Our target is an FeS cluster biogenesis domain-containing protein from Bombilactobacillus mellis, or possibly one domain of it.

Here is its sequence: MDLNNFEKYSLSVGLISITISKTGITFSKTAITRLNKPRYIEILINYDDKEIAVLPTDKKTEGAAPFFNPDKKNITARLNYKDLLVTLSSMMEWDLTDSSFKVIGKYDADNNALIFDLKTAVTN

The site combines a helical stretch, from Lys82 to Met91, with loops carrying Tyr47, Asp48 and residues Glu93 to Asp98.

We begin with this 89-residue minibinder: SNELLEEFVRIFSQQYDAAIEFIKAGELRRAKARVDFLESLLREGGKMTEKSSRGLPDYDQRIRDFRAFAAKSSAKVARLKRLVAEAEQ

Here is the predicted structure of the unmutated complex.
């Protein structure tokens, strides 16, 4: 059977998401791969609209955070900055003691950034 | 040590300074968003401090230290509100 007239179907790989908990911010595999697995990212906060943006950067950028480690076998990334957690939980009035908050984000191609509207968070 | 209070102090100072700079630049919407954030920080900071201090031998001291910080910080927030109101006129 000749497959030349068939095209590969791209299966859904999940959603761009983050989970914010008292121990940090965990990114979904899809979020990491959508940014093309950057080693460093920076975080921008819109305090008025209560959104965050995550975008690739290099290690020389002030505020750059280590993100994807290509030496690990799993595609994982986690931010564990206490000041960021206090900032976001204060801004959103979240109680992270016993709850975590999941936010579905989107990719903004114009800025090569992930955008997360924190107002859309759901508790786990 | 009281790492949580140190975080509140750092975050407050950073965002207070940002609000002042936005007022100087006439960016009053951004200054107001910072004022709202600072108020939320102080309100939620009290809750976080109480919860994080439960069961610790220095519980009472941690509550007093936060309240002292919050009192001084509330006066600064009130000043920011006056500066924003004056800039709107």
């Amino acid at each position: 059977m000749d497959l030349n007239n068939f095209e590969k179907y791209s299966l859904s790989v999940g959603l761009i998401s983050i989970t914010i908990s008292k121990t940090g911010i965990t990114f979904s595999k899809t979020a990491i791969t959508r940014l093309n697995k950057p080693r460093y990212i920076e975080i921008l906060i819109n305090y008025d609209d209560k959104e965050i943006a995550v975008l690739p950067t290099d290690k020389k950028t002030e505020g750059a955070a280590p993100f994807f480690n290509p030496d690990k076998k799993n595609i994982t990334a986690r931010l564990n900055y206490k000041d960021l957690l206090v900032t976001l939980s204060s801004m959103m009035e979240w109680d992270l003691t016993d709850s975590s908050f999941k936010v579905i984000g989107k990719y903004d191609a114009d800025n090569n950034a992930l955008i997360f509207d924190l107002k859309t968070a759901v508790t786990n | 040590s009281n790492e949580l209070l140190e975080e509140f102090v750092r975050i407050f100072s950073q965002q207070y300074d940002a609000a002042i700079e936005f007022i100087k630049a006439g960016e009053l919407r951004r200054a107001k968003a910072r004022v709202d954030f600072l108020e939320s920080l102080l309100r939620e900071g009290g809750k976080m401090t109480e919860k994080s201090s439960r069961g610790l031998p220095d519980y009472d001291q941690r509550i007093r230290d936060f309240r002292a910080f919050a009192a001084k910080s509330s006066a600064k927030v009130a000043r920011l509100k006056r500066l924003v109101a004056e800039a709107e006129q």

Its first two helices face the site. Every structure and outcome here is a model prediction, and experiments might show something different.

Let's start with R34H, on the binder's second helix, where Arg34 lies against the target's Tyr47. Predicted affinity is far lower. The variant has no reliable placement, but histidine may be too short to cover the tyrosine ring.

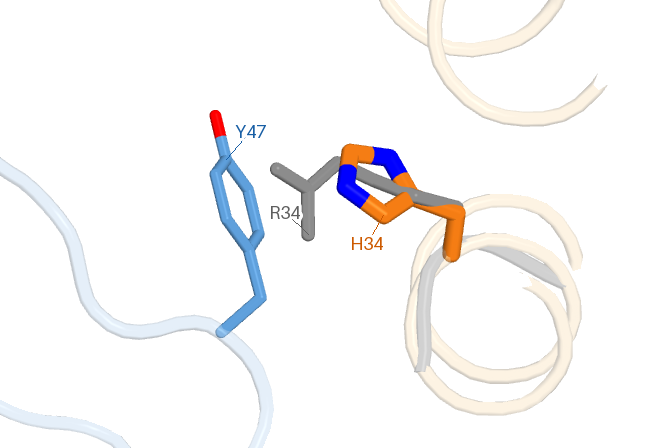
R34H beside the target's Tyr47, overlaid on the earlier pose, with the old side chain gray, the new one orange and the target blue. Each close-up shows one of several predicted models, with close polar atoms joined by dashes; some don't hold up in repeat predictions, and the text doesn't count them.

Along the same helix we try S40I. The binder's Ser40 only grazes the target's Ser90 and Glu93. This mutation is predicted to impair binding. The pose becomes uncertain, perhaps because a branched side chain needs more room.

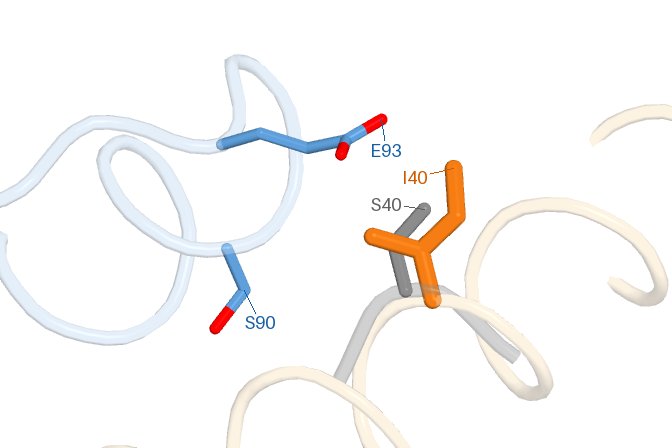
S40I with the target's Ser90 and Glu93.

S40E puts an acid in that same lightly touching spot. It is predicted to be severely damaging. With no dependable pose, we can only infer that glutamate adds both bulk and repulsion near Glu93.

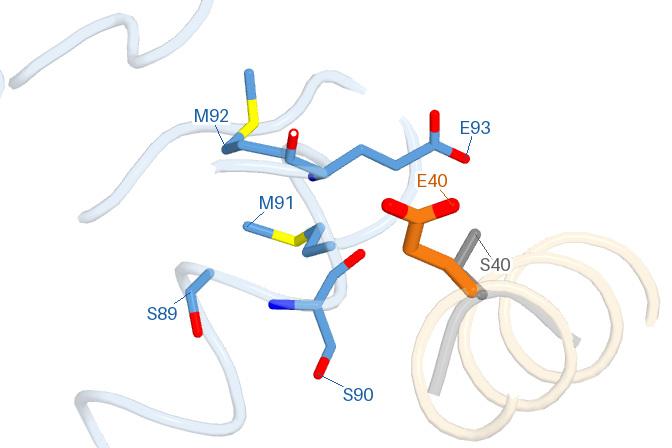
S40E overlaid on the earlier pose, with target residues Ser89 to Glu93.

Now take F37T. The binder's Phe37 nestles against the target's Tyr47, Thr87 and Met91. Predicted affinity is lower, and the binder's placement is unclear. A small, polar threonine probably cannot fill the ring's space.

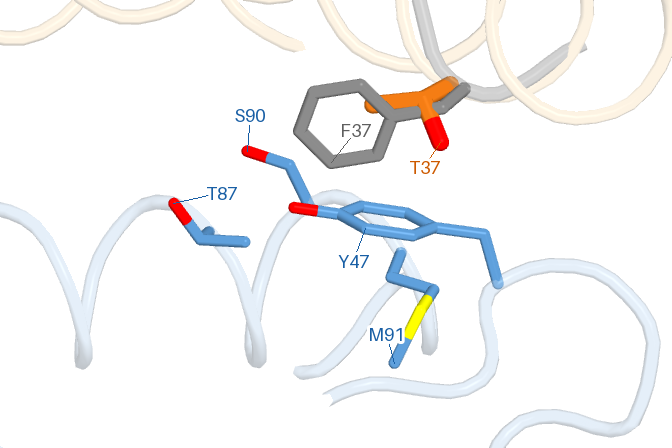
F37T overlaid on the earlier pose, with the target's Tyr47, Thr87, Ser90 and Met91.

R43K alters the binder arginine that forms a salt bridge with the target's Glu93. The swap is predicted to be tolerated, without clear gain, so we keep arginine. Lysine makes the same bridge, suggesting that the charge is what matters.

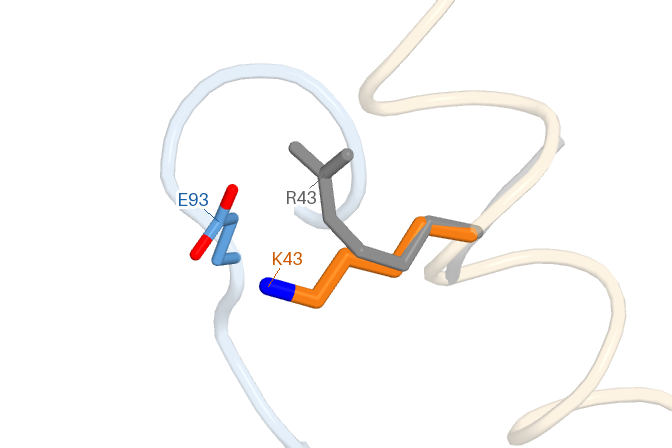
R43K with the target's Glu93.

With K51E, we reverse the charge of the binder's Lys51, which pairs with the target's Asp95. This is predicted to impair binding. Glutamate merely brushes Thr97, and the lost bridge is the likely cost.

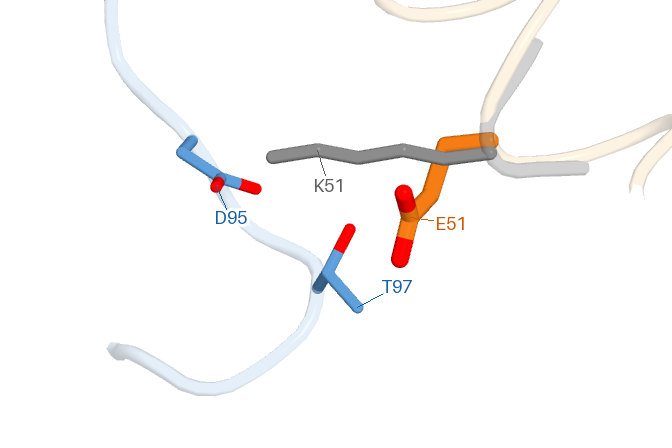
K51E with the target's Asp95 and Thr97.

Next comes L41I, where the binder's leucine rests on the target's Ser90. The mutation is predicted to be damaging. Isoleucine hardly reaches Ser90, so branching closer to the backbone seems to loosen the fit.

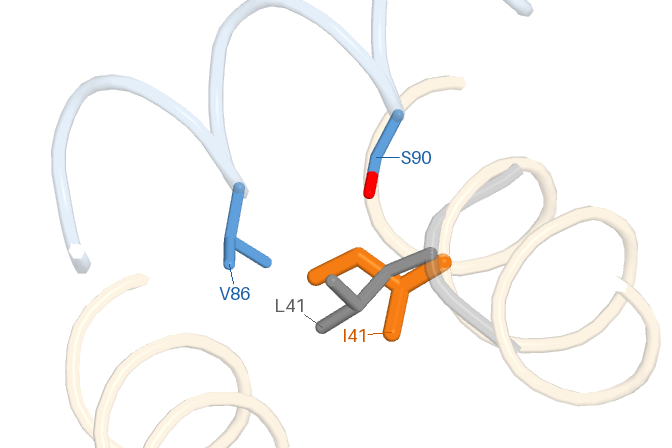
L41I with the target's Val86 and Ser90.

K51Y replaces the binder's partner for Asp95 with an aromatic ring. Predicted affinity is much lower. No convincing pose emerges, but tyrosine, like glutamate, lacks the positive charge this acidic loop appears to favor.

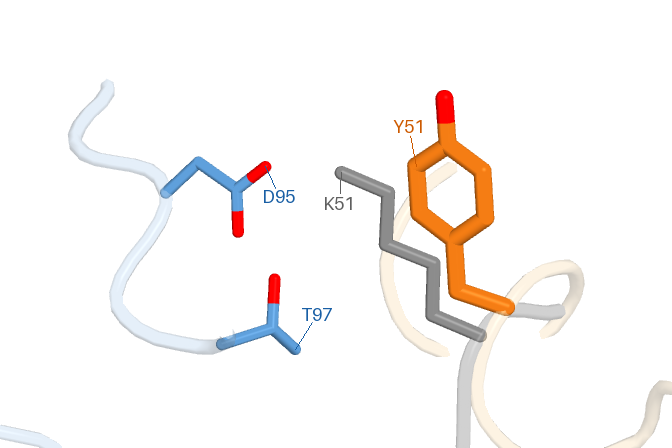
K51Y with the target's Asp95 and Thr97.

In R29F, the binder's Arg29 starts out just skimming the target's Asp48. The change is predicted to impair binding greatly. The pose is unresolved, and so faint a contact explains little, though a positive charge near Asp48 may matter.

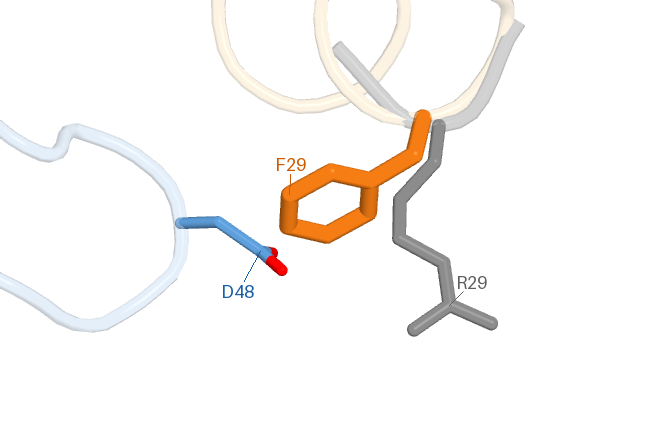
R29F overlaid on the earlier pose, with the target's Asp48.

We return to the binder's Ser40, at the edge of Ser90 and Glu93, for S40Y. This is predicted to be highly damaging. Again there is no trustworthy pose. Isoleucine, glutamate and tyrosine are all larger than serine, which points to limited space.

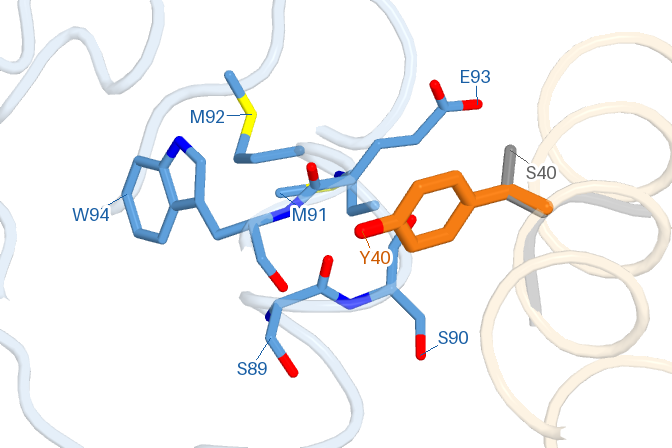
S40Y overlaid on the earlier pose, with target residues Ser89 to Trp94.

R34D puts an acid where the binder's arginine meets Tyr47. Here predicted affinity is far lower, and the placement is uncertain. Aspartate and histidine both give up arginine's reach and dependable positive charge, and either loss could be responsible.

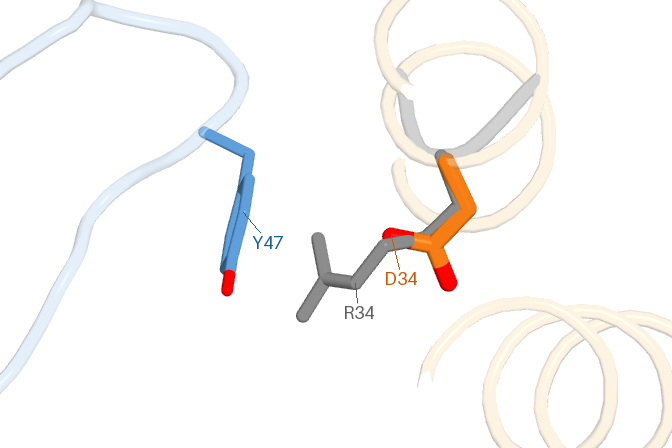
R34D overlaid on the earlier pose, with the target's Tyr47.

Next door is A33E. The binder's Ala33 sits snugly against the target's Tyr47 and Asp48. The mutation is predicted to impair binding. Glutamate loses Tyr47 and presses against Asp48, where the like charges presumably repel.

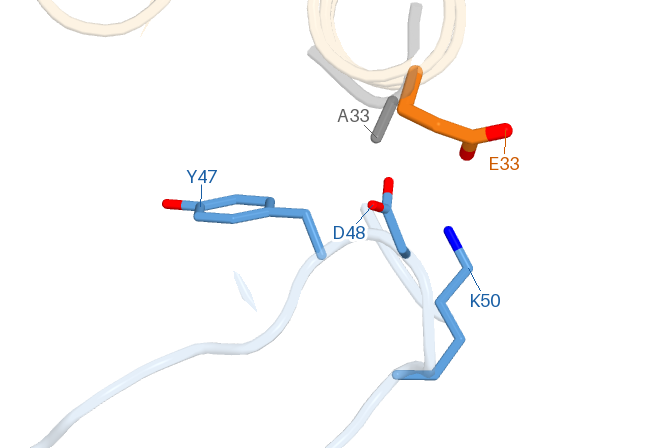
A33E with the target's Tyr47, Asp48 and Lys50.

Consider E44Y. The binder's Glu44 contacts the target's Ser90 and Glu93, placing acid beside acid. This mutation is predicted to improve binding greatly, and it gives us a new working design. Tyrosine lies against Ser89, Ser90 and Glu93, and hydrogen bonds to Ser89 and the Trp94 backbone. Nearby, the binder's Phe37 gains Ser90, and its Met48 shifts from Ser89 to Asp95. Relief of repulsion and fuller packing probably both contribute.

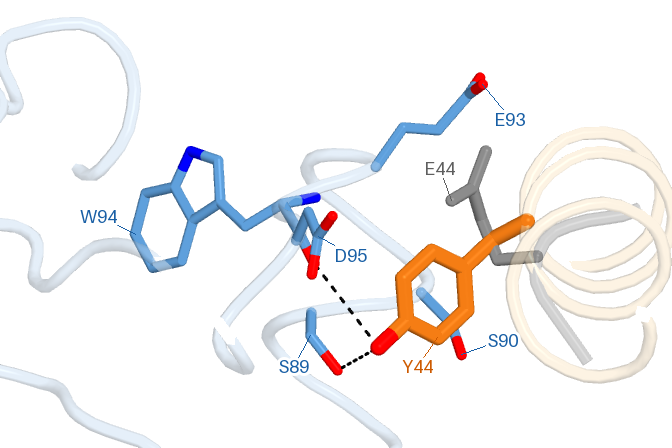
E44Y with the target's Ser89, Ser90, Glu93, Trp94 and Asp95.

On that background we try M48L, replacing the binder methionine now resting on Asp95. Predicted affinity is lower. Leucine only grazes Thr97, perhaps lacking methionine's length and flexibility.

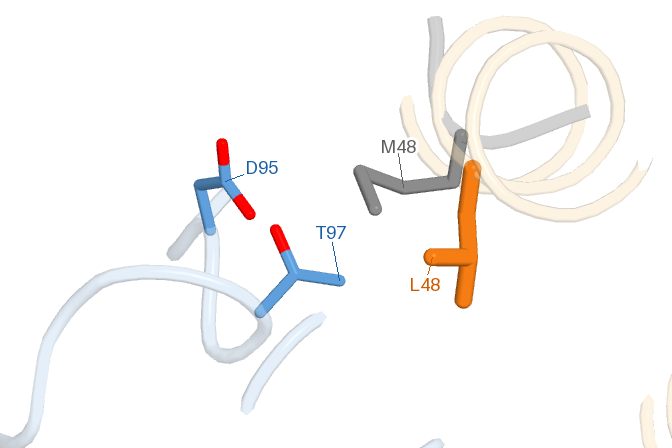
M48L with the target's Asp95 and Thr97.

Over on the binder's first helix, F8L changes a ring that leans on the target's Val86. It is predicted to be advantageous, and joins Tyr44 in the working design. Leucine scarcely meets Val86, while the binder's Glu7 gains contact with Asp83 and its Tyr44 loses Glu93. These contacts don't readily explain the gain, though a smaller side chain might let the helix settle.

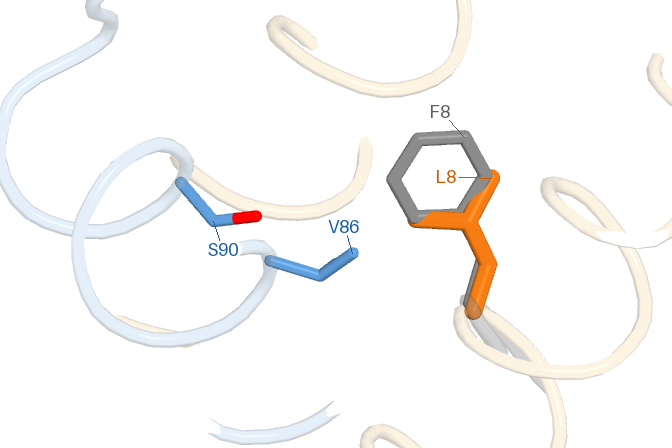
F8L with the target's Val86 and Ser90.

E7I then changes that binder glutamate lying against the target's Asp83. This is predicted to improve binding, so it too enters the working design. Isoleucine covers Asp83 and Val86, while the binder's Arg10 gains a salt bridge to Asp83 and its Glu3 packs against Lys82. Trading an acid for a hydrophobic group plausibly suits both the valine and the new charge pair.

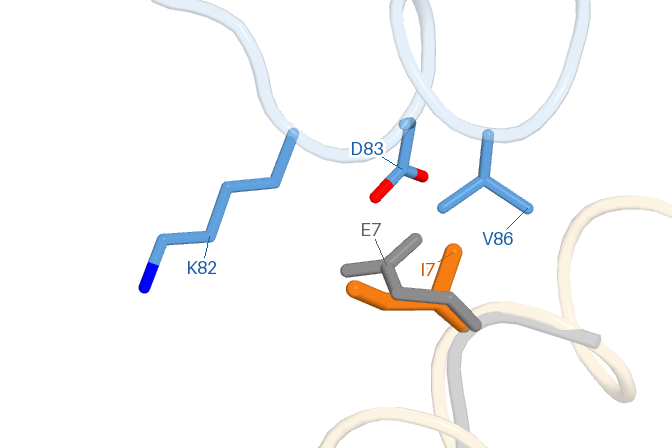
E7I with the target's Lys82, Asp83 and Val86.

R29K revisits the binder's Arg29, which in the working design forms a salt bridge with Asp48. Predicted affinity is essentially unchanged, and arginine stays. Lysine preserves the bridge, and the binder's Tyr44 picks up Val86. Taken with the phenylalanine result, this suggests that positive charge is what counts here.

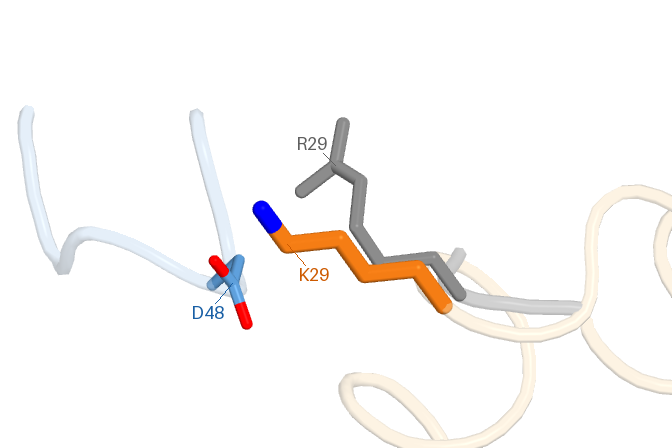
R29K with the target's Asp48.

The best design overall therefore carries E7I+F8L+E44Y. Its predicted affinity is far higher than at the start, and its interface is modelled with confidence.

Here is that design: SNELLEILVRIFSQQYDAAIEFIKAGELRRAKARVDFLESLLRYGGKMTEKSSRGLPDYDQRIRDFRAFAAKSSAKVARLKRLVAEAEQ

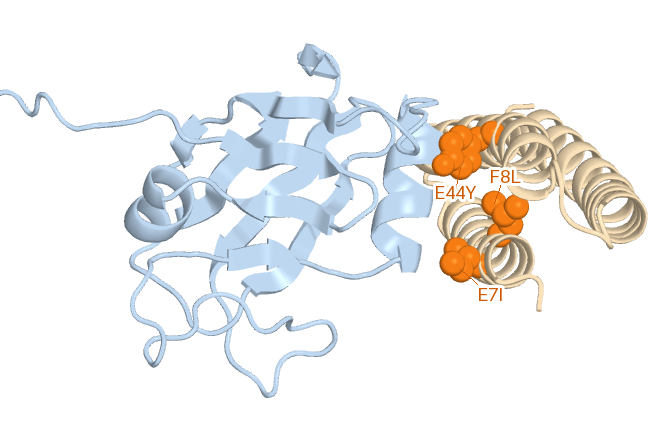
The whole final complex, with the target pale blue, the binder pale orange and the mutated side chains as orange spheres.

So what does this target want from a binder? The predictions favor a well-packed center: a large hydrophobic residue like Phe37 against the target's Tyr47, Thr87, Ser90 and Met91, with the binder's Leu41 and Tyr44 covering the surface around Ser90. They favor a long, basic Arg34 beside Tyr47, a small Ala33 and Ser40, and a flexible Met48 against Asp95. On the first helix, they prefer isoleucine at position 7, facing Asp83 and Val86, and leucine over phenylalanine at position 8.

Around that center, the predictions favor positive binder residues facing target acids: position 29 for Asp48, 43 for Glu93 and 51 for Asp95, with lysine or arginine serving at 29 and 43. What they advise against is shortening positions 34 or 37, enlarging position 40, putting aromatic rings at 29 or 51, and setting a binder acid beside Asp48, Asp83, Glu93 or Asp95.